The target was release factor glutamine methyltransferase from Eubacteriales: MSTYRDLLRWGRMELNRAHIPDGDLDAWYLMEYVFEMDRAHYFLRESEEAGSQEEEYRRLISLRCGRIPLQHLTHQAWFMGLEFYVDGRVLVPRQDTEILVEEAVRRLEDGQRLLDMCTGSGCILLSILSQKPCCKGTGVDLSADALEVARLNGRRLNITADFRQSDLFTDIGGRYEMIVSNPPYIPTGVIPTLEEEVRSYDPNLALDGGEDGLSFYRRIVEQASTRLEDGGWLLFEIGHDQGRCVRDMMENAGYGELQVVKDLAGRDRVVLGRRMYRRNRDV

The starting design was a minibinder of 88 residues: MSRVLTRRQRAALRYSLFHFYEEVRENPEAGARVIRYLRFYANRGLFESIRELLRESFSPEELAEFRRRLEERARTEEQREFVRELFR

Here is the predicted structure of the unmutated complex.
């Protein structure tokens, strides 16, 4: 039987040998998680035997050494002040995705209909609806597994949203005042070069954006123009080097009021545009 | 007004705070975004939890650096006061 001190030391050593970034932090977090013990309690008890939950701590450390994302082990991720359930069926919400949510909330009006294409865990849609509760939200994903996570999150957060399986617009109808999306955008040939953690444990459907990383952007831009109301908004999160390409796609498709929004590190993060009104006299 | 968090919820929030700190250390321009993010958390009843976790989890030197990097990027007096109160 190991003491808490022995166990923490062991966890740190194992994660370091596995070259886990921030391994010391992860080892402490998993100790706090498993034993429900803060620093003050640890300080008082570190020489005590850890007891029956020692096996669980060792198991989680070993899984983290195998590059399973930490949030997939604890099933918990904070995003925009909300607590989301996550596991291997979805990507862990990224903090930079807040920019997409903020731009959507700035433009969304009460009672409007919002579509989140490639909704994943539902974090974008549910975060928007938490700030705009009078809006109606639909989240769409190809992965039925991802939608199970999204529905669970809607229930846990007590936020009503409609989650539907579809390959983009194929099995959904209706028109929307806003369409948002953070689609897969990693070029297929780049995926093998990613960190093993990302490549092996994140779902490939959430990563693979086709040969040039732009496959989903082209498909969504093409199909969305008939699914947006006049004056409706289309917003994308993008990879930092994709801003011009996605902007040009939207311009060529007739969107106006185009913007490329940077994150606070100065990297392109969101591209957005507005479906232009038809001229009344000619139609 | 203040939420009561389970120990596991506090652990997850503490982990997020360490990553916010790491981000502002590595990226001088990240401070404004981190302030906005912390305000989202505070507006959901987490202000006192974050305040407590900052005091519990960071050394005095780390707290001073974290606060300074956020204050340097605060864009309004409201944001500066928020940072001062959160780190008080």
């Amino acid at each position: 039987m190991s003491t808490y001190r022995d166990l923490l030391r062991w966890g740190r050593m194992e994660l370091n040998r596995a070259h886990i970034p921030d391994g010391d932090l992860d080892a402490w977090y998993l100790m706090e998680y498993v034993f429900e013990m803060d620093r003050a309690h640890y300080f008082l008890r570190e020489s005590e035997e850890a007891g029956s939950q020692e096996e669980e701590y060792r198991r989680l450390i070993s899984l983290r050494c195998g590059r399973i994302p930490l949030q997939h082990l604890t099933h918990q991720a904070w995003f925009m002040g909300l607590e989301f359930y996550v596991d291997g069926r979805v990507l862990v919400p990224r903090q930079d995705t807040e920019i997409l949510v903020e731009e959507a909330v700035r433009r969304l009006e009460d009672g409007q209909r919002l579509l989140d294409m490639c909704t994943g865990s539902g974090c974008i849609l549910l975060s928007i609806l938490s700030q705009k509760p009078c809006c109606k939200g639909t989240g769409v994903d190809l992965s039925a597994d991802a939608l199970e996570v999204a529905r669970l999150n809607g229930r846990r957060l007590n936020i009503t949203a409609d989650f539907r399986q579809s390959d983009l617009f194929t099995d959904i109808g209706g028109r929307y005042e806003m369409i948002v999306s953070n689609p897969p955008y990693i070029p297929t040939g780049v995926i093998p070069t990613l960190e093993e953690e990302v490549r092996s444990y994140d779902p490939n459907l959430a990563l693979d954006g086709g040969e040039d990383g732009l496959s989903f952007y082209r498909r969504i831009v093409e199909q969305a123009s008939t699914r947006l109301e006049d004056g409706g908004w289309l917003l994308f999160e993008i990879g930092h080097d994709q801003g011009r390409c996605v902007r040009d796609m939207m311009e060529n498709a007739g969107y106006g009021e185009l913007q490329v929004v940077k994150d606070l590190a100065g990297r392109d993060r969101v591209v957005l545009g507005r479906r232009m009104y038809r001229r009344n006299r000619d139609v | 007004m203040s939420r009561v968090l389970t120990r596991r919820q506090r652990a997850a929030l503490r982990y997020s705070l360490f990553h916010f700190y790491e981000e502002v250390r590595e990226n001088p321009e990240a401070g404004a975004r981190v302030i906005r993010y912390l305000r989202f958390y505070a507006n959901r009843g987490l202000f006192e939890s974050i305040r407590e976790l900052l005091r519990e989890s960071f050394s005095p030197e780390e707290l001073a650096e974290f606060r300074r990097r956020l204050e340097e990027r605060a864009r309004t007096e409201e944001q500066r006061e928020f940072v001062r109160e959160l780190f008080r």

Binder helix 1 lay against the target's L25 and Y29 and the acidic D26, E32 and E36. Helix 2 crossed the target's W78, M80, G81 and L82 and reached E98, E102 and L264. All structures and binding outcomes described here were predicted by computation, and none was measured in an assay.

## Mutant 1: Y41->F

The starting design served as the first baseline. Y41->F removed the hydroxyl from a helix 2 tyrosine that rested on target W78 and G81. The result was a predicted loss. The mutant could not be placed reliably on the target, but since the ring was retained, the hydroxyl probably mattered.

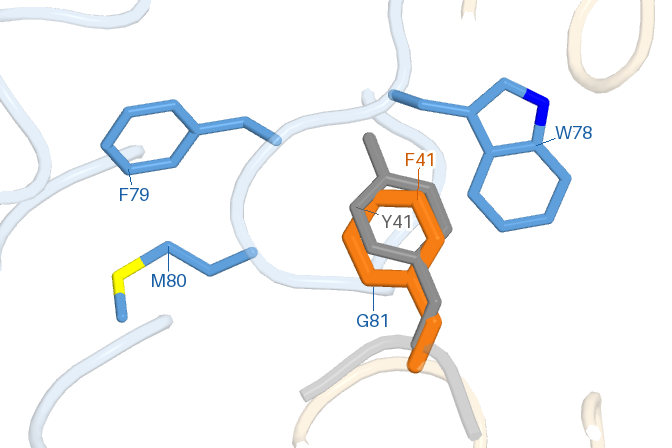
Y41->F is shown beside target W78, M80 and G81, with the old side chain gray, the new one orange and target residues blue. Here and below, any dashes link polar atoms that lie close in one sampled model; the description keeps to bonds found in a majority of the models.

## Mutant 2: Y15->R

Y15->R replaced a helix 1 tyrosine that touched target L25, Y29 and L70 and hydrogen-bonded to D26. Predicted binding was far weaker. No dependable model of the complex emerged, which suggested that this baseline relied on the tyrosine to seat helix 1.

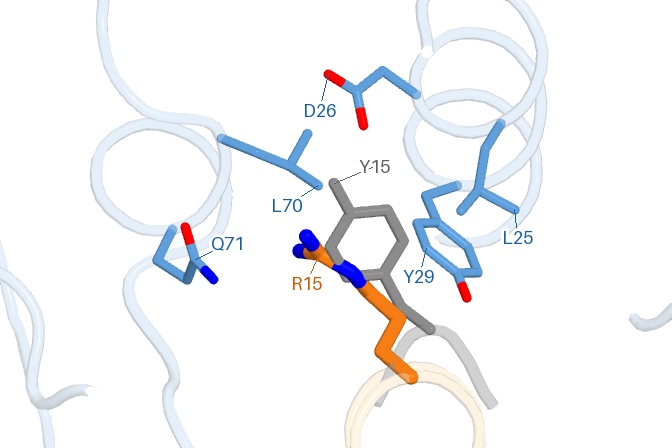
Y15->R is shown with target L25, D26, Y29 and L70.

## Mutant 3: Y41->E

Y41->E put an acidic side chain where the ring had met target W78 and G81. The substitution was predicted to be damaging. The binder's position was uncertain, although a carboxylate, which is costly to remove from water, would plausibly suit this largely nonpolar patch poorly.

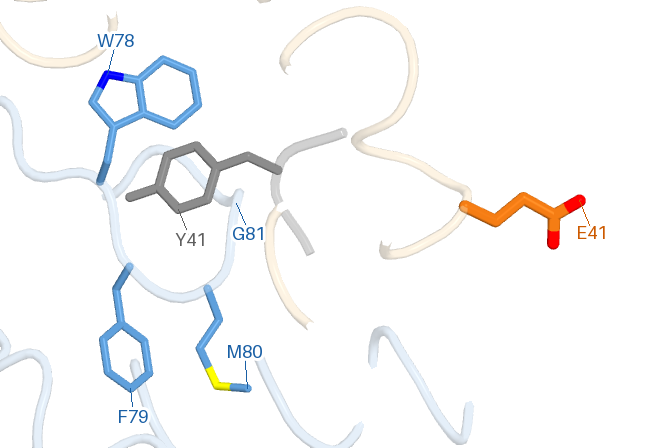
The Y41->E mutant is laid onto the earlier design's pose, near target W78, M80 and G81.

## Mutant 4: R44->L

R44->L changed a helix 2 arginine that lay against target G81 and L82 and hydrogen-bonded to S130 and the M80 backbone. The predicted effect was positive, and the mutant became the baseline.

Leucine gave up the hydrogen bonds but stayed against target G81 and L82, and the binder shifted. Its Q9 and L13 now met target W78, and its R3 bonded to the G81 backbone, while some helix 1 packing on target E36, L70 and E83 disappeared. A compact hydrophobic side chain probably fitted this patch better and let the binder settle around W78.

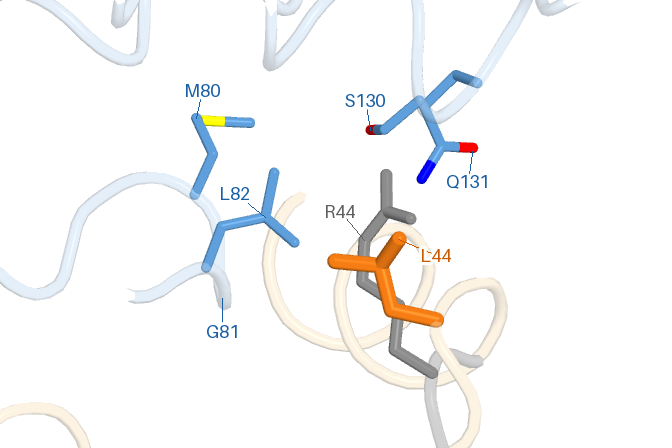
R44->L appears among target M80, G81, L82 and S130.

## Mutant 5: F18->Y

F18->Y added a hydroxyl to a helix 1 ring that only grazed target L25 and R39. Predicted binding was essentially unchanged, so the baseline stood. Tyrosine sat closer to those residues and hydrogen-bonded to R39, but the binder moved and lost contacts with target L264, perhaps offsetting the benefit.

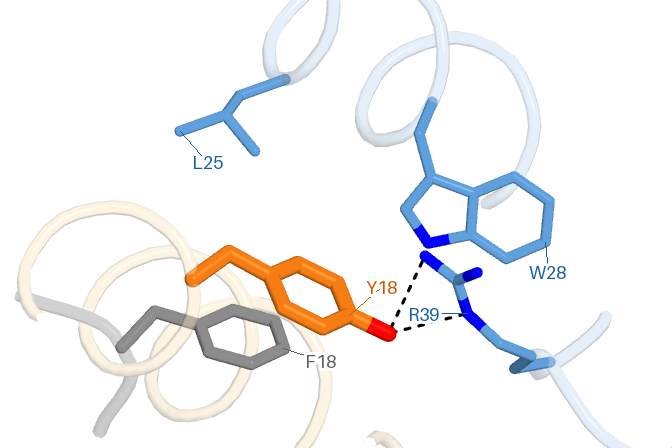
F18->Y is drawn with target L25, W28 and R39.

## Mutant 6: Y41->H

Y41->H placed a smaller, more polar ring where tyrosine now touched target M80 and G81. This brought a predicted loss, and tyrosine stayed. Histidine hydrogen-bonded to target E98 but lacked the earlier packing. Taken with the phenylalanine and glutamate mutants, this implied that the position benefited from both tyrosine's ring and its hydroxyl.

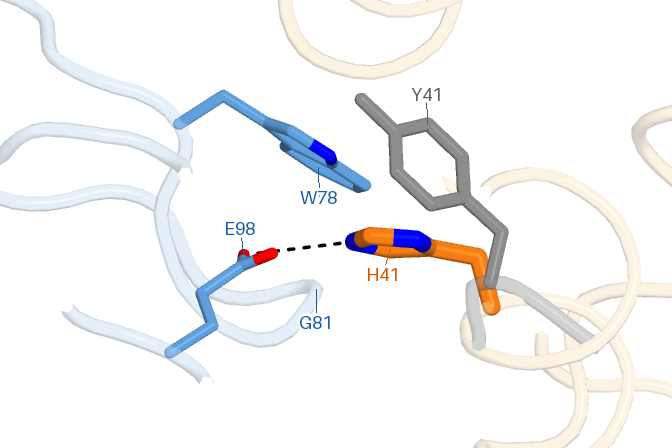
Y41->H is shown near target W78, G81 and E98, with the old binder laid onto the new pose.

## Mutant 7: N43->Y

N43->Y enlarged a helix 2 residue that hydrogen-bonded to target Q131. The predicted effect was strongly negative. No trustworthy bound arrangement was found; the ring may have been too bulky for a place where a small amide could pair with glutamine.

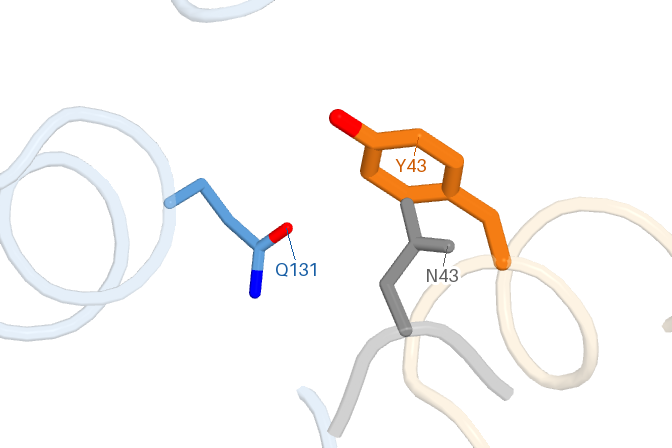
N43->Y is shown next to target Q131.

## Mutant 8: R8->T

R8->T shortened a helix 1 side chain that leaned on target Y33. It was predicted to be tolerated, without a gain, and was not kept. Threonine only brushed target Y29, Y33 and Q76, while binder R7 picked up a contact with target M37 that may have compensated.

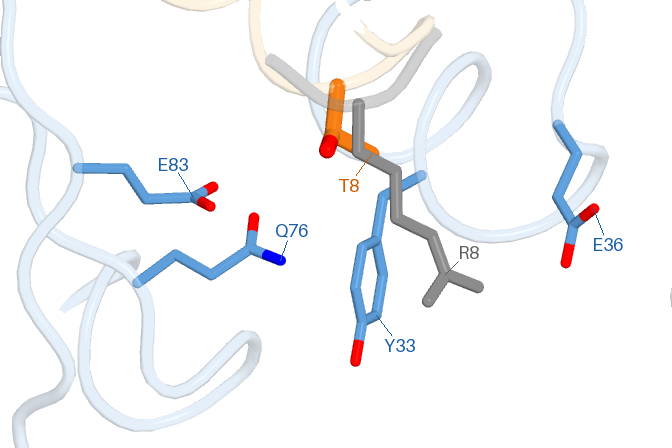
R8->T appears with target Y33, E36, Q76 and E83.

## Mutant 9: R8->A

R8->A reduced the same arginine, against target Y33, to a methyl side chain. Predicted binding was weaker. Alanine scarcely reached target Y29 and Q76, and elsewhere binder E23 and F40 lost contacts. Because threonine had sufficed, the position seemed to need some bulk or polarity more than a positive charge.

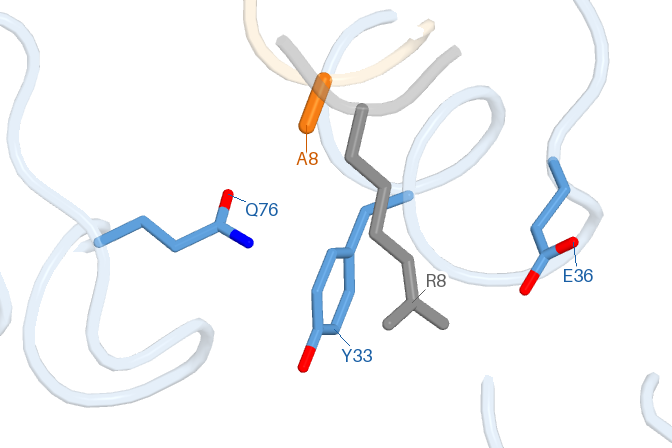
R8->A appears with target Y33, E36 and Q76.

## Mutant 10: R7->P

R7->P replaced an arginine near the start of helix 1 that touched target E36 and hydrogen-bonded to its backbone. The substitution was predicted to be advantageous and joined R44->L in the baseline.

Proline still lay against target E36 but made no hydrogen bond, so the contacts did not explain the gain. Proline is often accommodated in a helix's first turn, where the backbone NH it lacks is not needed for helical hydrogen bonding.

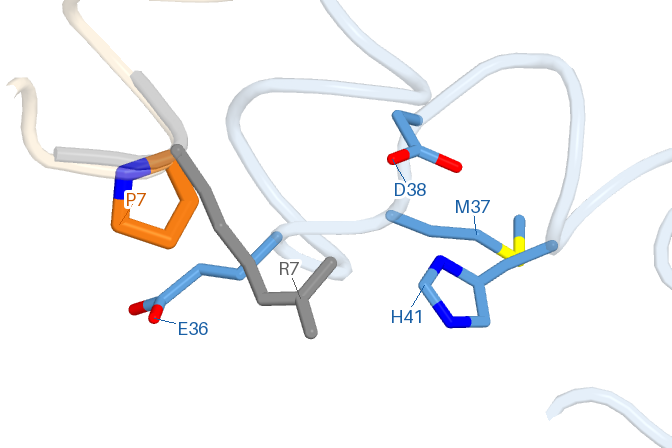
R7->P is drawn beside target E36, M37, D38 and H41.

## Mutant 11: R33->K

R33->K exchanged one basic residue for another in helix 2. The arginine lay on target I99 and L264 and formed salt bridges with E102 and E103, close to the positive R106. The outcome was a predicted loss. In a shifted complex, lysine touched only target A265. Charge alone was apparently insufficient, perhaps because arginine's broad guanidinium group spans neighboring carboxylates more readily.

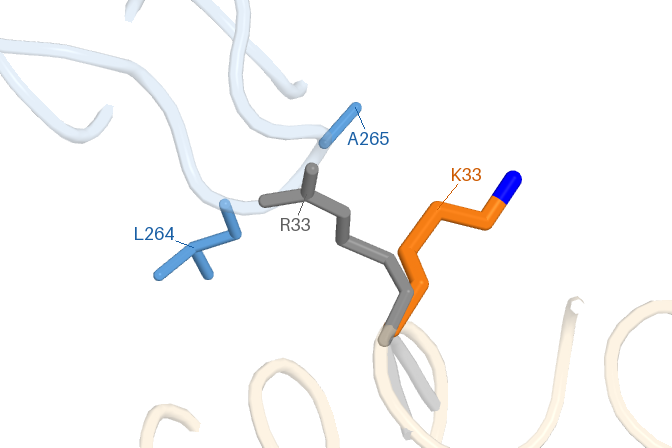
R33->K is shown near target L264 and A265, with the old binder laid onto the new pose.

## Mutant 12: Y15->R

Y15->R was now made in the R44->L + R7->P baseline, where the tyrosine touched target L25 and hydrogen-bonded to D26. Predicted binding was far stronger, and this mutant became the baseline.

Arginine lay along target Y29 and formed a salt bridge with E32, which lost its bridge to binder R14. Binder R8 also gained a salt bridge with target E83, and binder Y37 gained packing on target M80. A long cationic side chain plausibly suited an aromatic ring with an acid beside it.

The same substitution had caused a large predicted loss in the starting design. Since then, the tyrosine had lost its contacts with target Y29 and L70, so replacing it may have cost less. The contributions of the two intervening substitutions to this reversal were not separated.

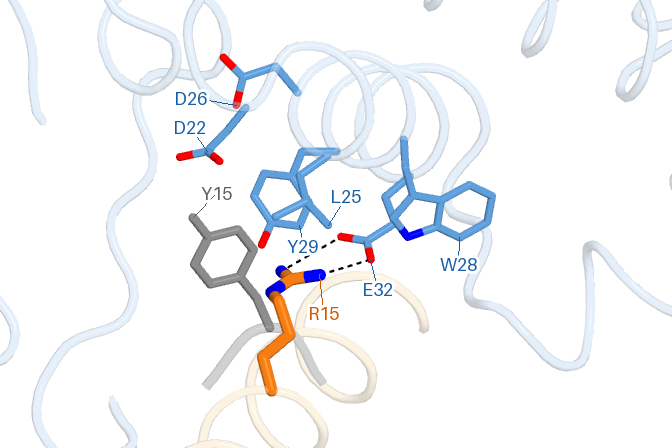
Y15->R is shown with target L25, D26, Y29 and E32.

## Mutant 13: H19->K

H19->K altered a helix 1 histidine that touched and hydrogen-bonded to target Q95. The predicted effect was neutral, and histidine was retained. Lysine kept the contact without the hydrogen bond, suggesting that the bond contributed little.

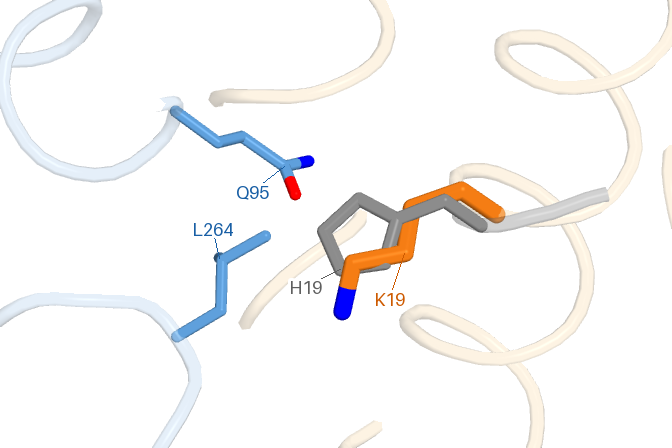
H19->K is drawn with target Q95 and L264.

## Mutant 14: F20->W

F20->W enlarged a helix 1 ring in marginal contact with target L264. Predicted binding hardly moved, and the baseline remained. Tryptophan merely skimmed target Q95 and L264, so it was probably too peripheral to matter. New contacts from binder Y41 to target W78 and E98 brought no evident benefit.

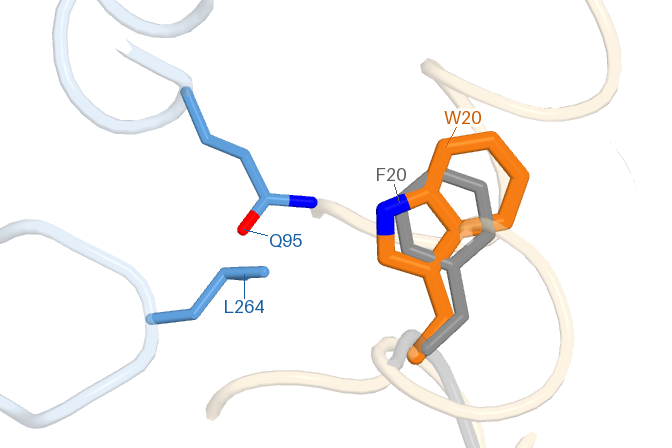
F20->W is drawn with target Q95 and L264.

## Mutant 15: R36->E

R36->E reversed the charge of a helix 2 arginine that formed a salt bridge with target E102 and also lay against target R106. The reversal was predicted to be tolerated but was not carried forward. Glutamate remained against the acidic E102. With both charges nearby on the target, either side chain probably met a mixture of attraction and repulsion.

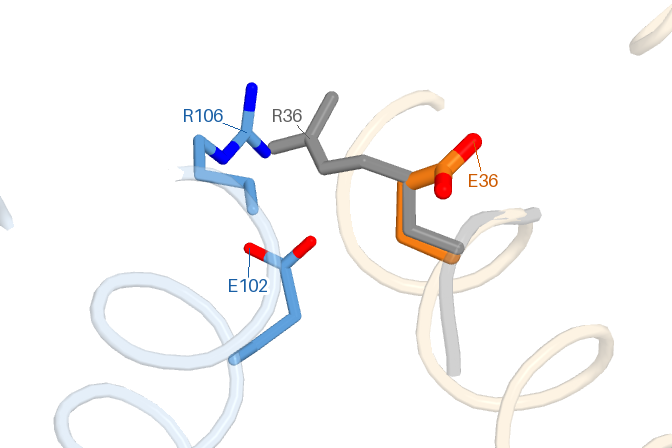
R36->E appears beside target E102 and R106.

## Mutant 16: P7->N

P7->N replaced the proline, which now rested on target E36, M37 and H41. There was neither a predicted gain nor a loss, and proline stayed. Asparagine made only glancing contact with target E36, D38 and H41. The earlier gain here may therefore have owed more to removing arginine than to any special property of proline.

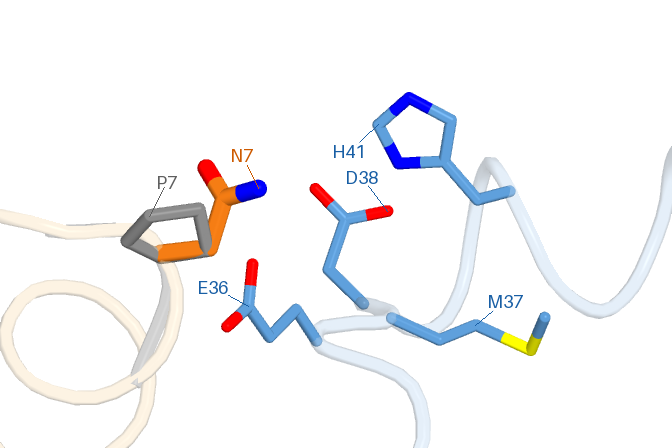
P7->N is drawn beside target E36, M37, D38 and H41.

## Mutant 17: R68->E

R68->E reversed a charge in helix 4, at a position with no persistent target contact. Predicted binding stayed level, and the substitution was not kept. Glutamate likewise found no lasting partner, presumably because it lay outside the interface.

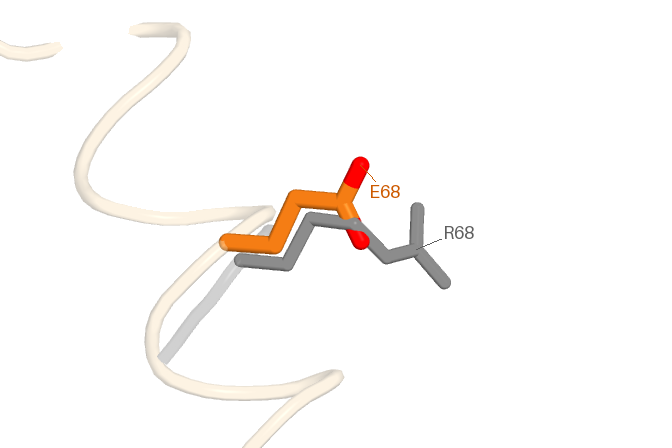
R68->E is shown with no target residue near enough to be drawn.

## The resulting design

The best design was mutant 12, carrying R7->P + Y15->R + R44->L, with a confidently modelled interface and far stronger predicted binding than the start: MSRVLTPRQRAALRRSLFHFYEEVRENPEAGARVIRYLRFYANLGLFESIRELLRESFSPEELAEFRRRLEERARTEEQREFVRELFR

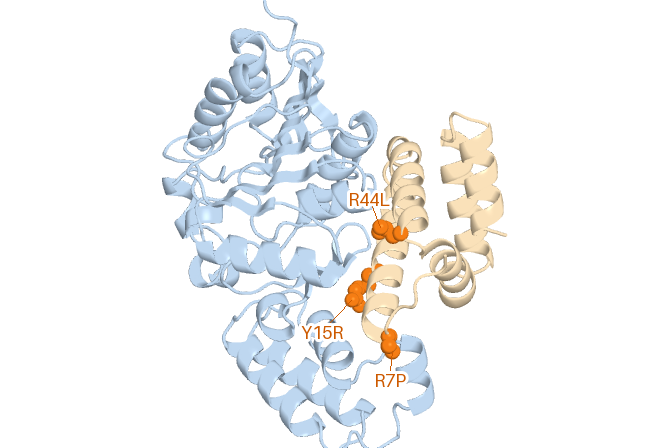
The whole final complex is shown with the target pale blue, the binder pale orange and the side chains that differ from the start as orange spheres.

On binder helix 1, the predictions favored arginine at 15, against target Y29 and E32, but only in the background carrying L44 and P7. They preferred proline to arginine at 7, with asparagine doing about as well as proline, and arginine or threonine to alanine at 8. Binder Q9, A12, L13 and S16 surrounded target W78 in the final model, although none was varied.

On binder helix 2, the predictions favored arginine at 33 for target E102 and E103, tyrosine at 41 over M80 and G81, the small polar asparagine at 43 beside Q131, and hydrophobic leucine at 44 against G81 and L82. The binder's untested Y37 and F40 added aromatic packing around target M80.

The substitutions tried at binder positions 18, 19, 20, 36 and 68 made little predicted difference. Those the predictions counted against were alanine at 8, lysine at 33, phenylalanine, histidine or glutamate at 41 and, most strongly, tyrosine at 43 or arginine at 15 in the unmodified starting design.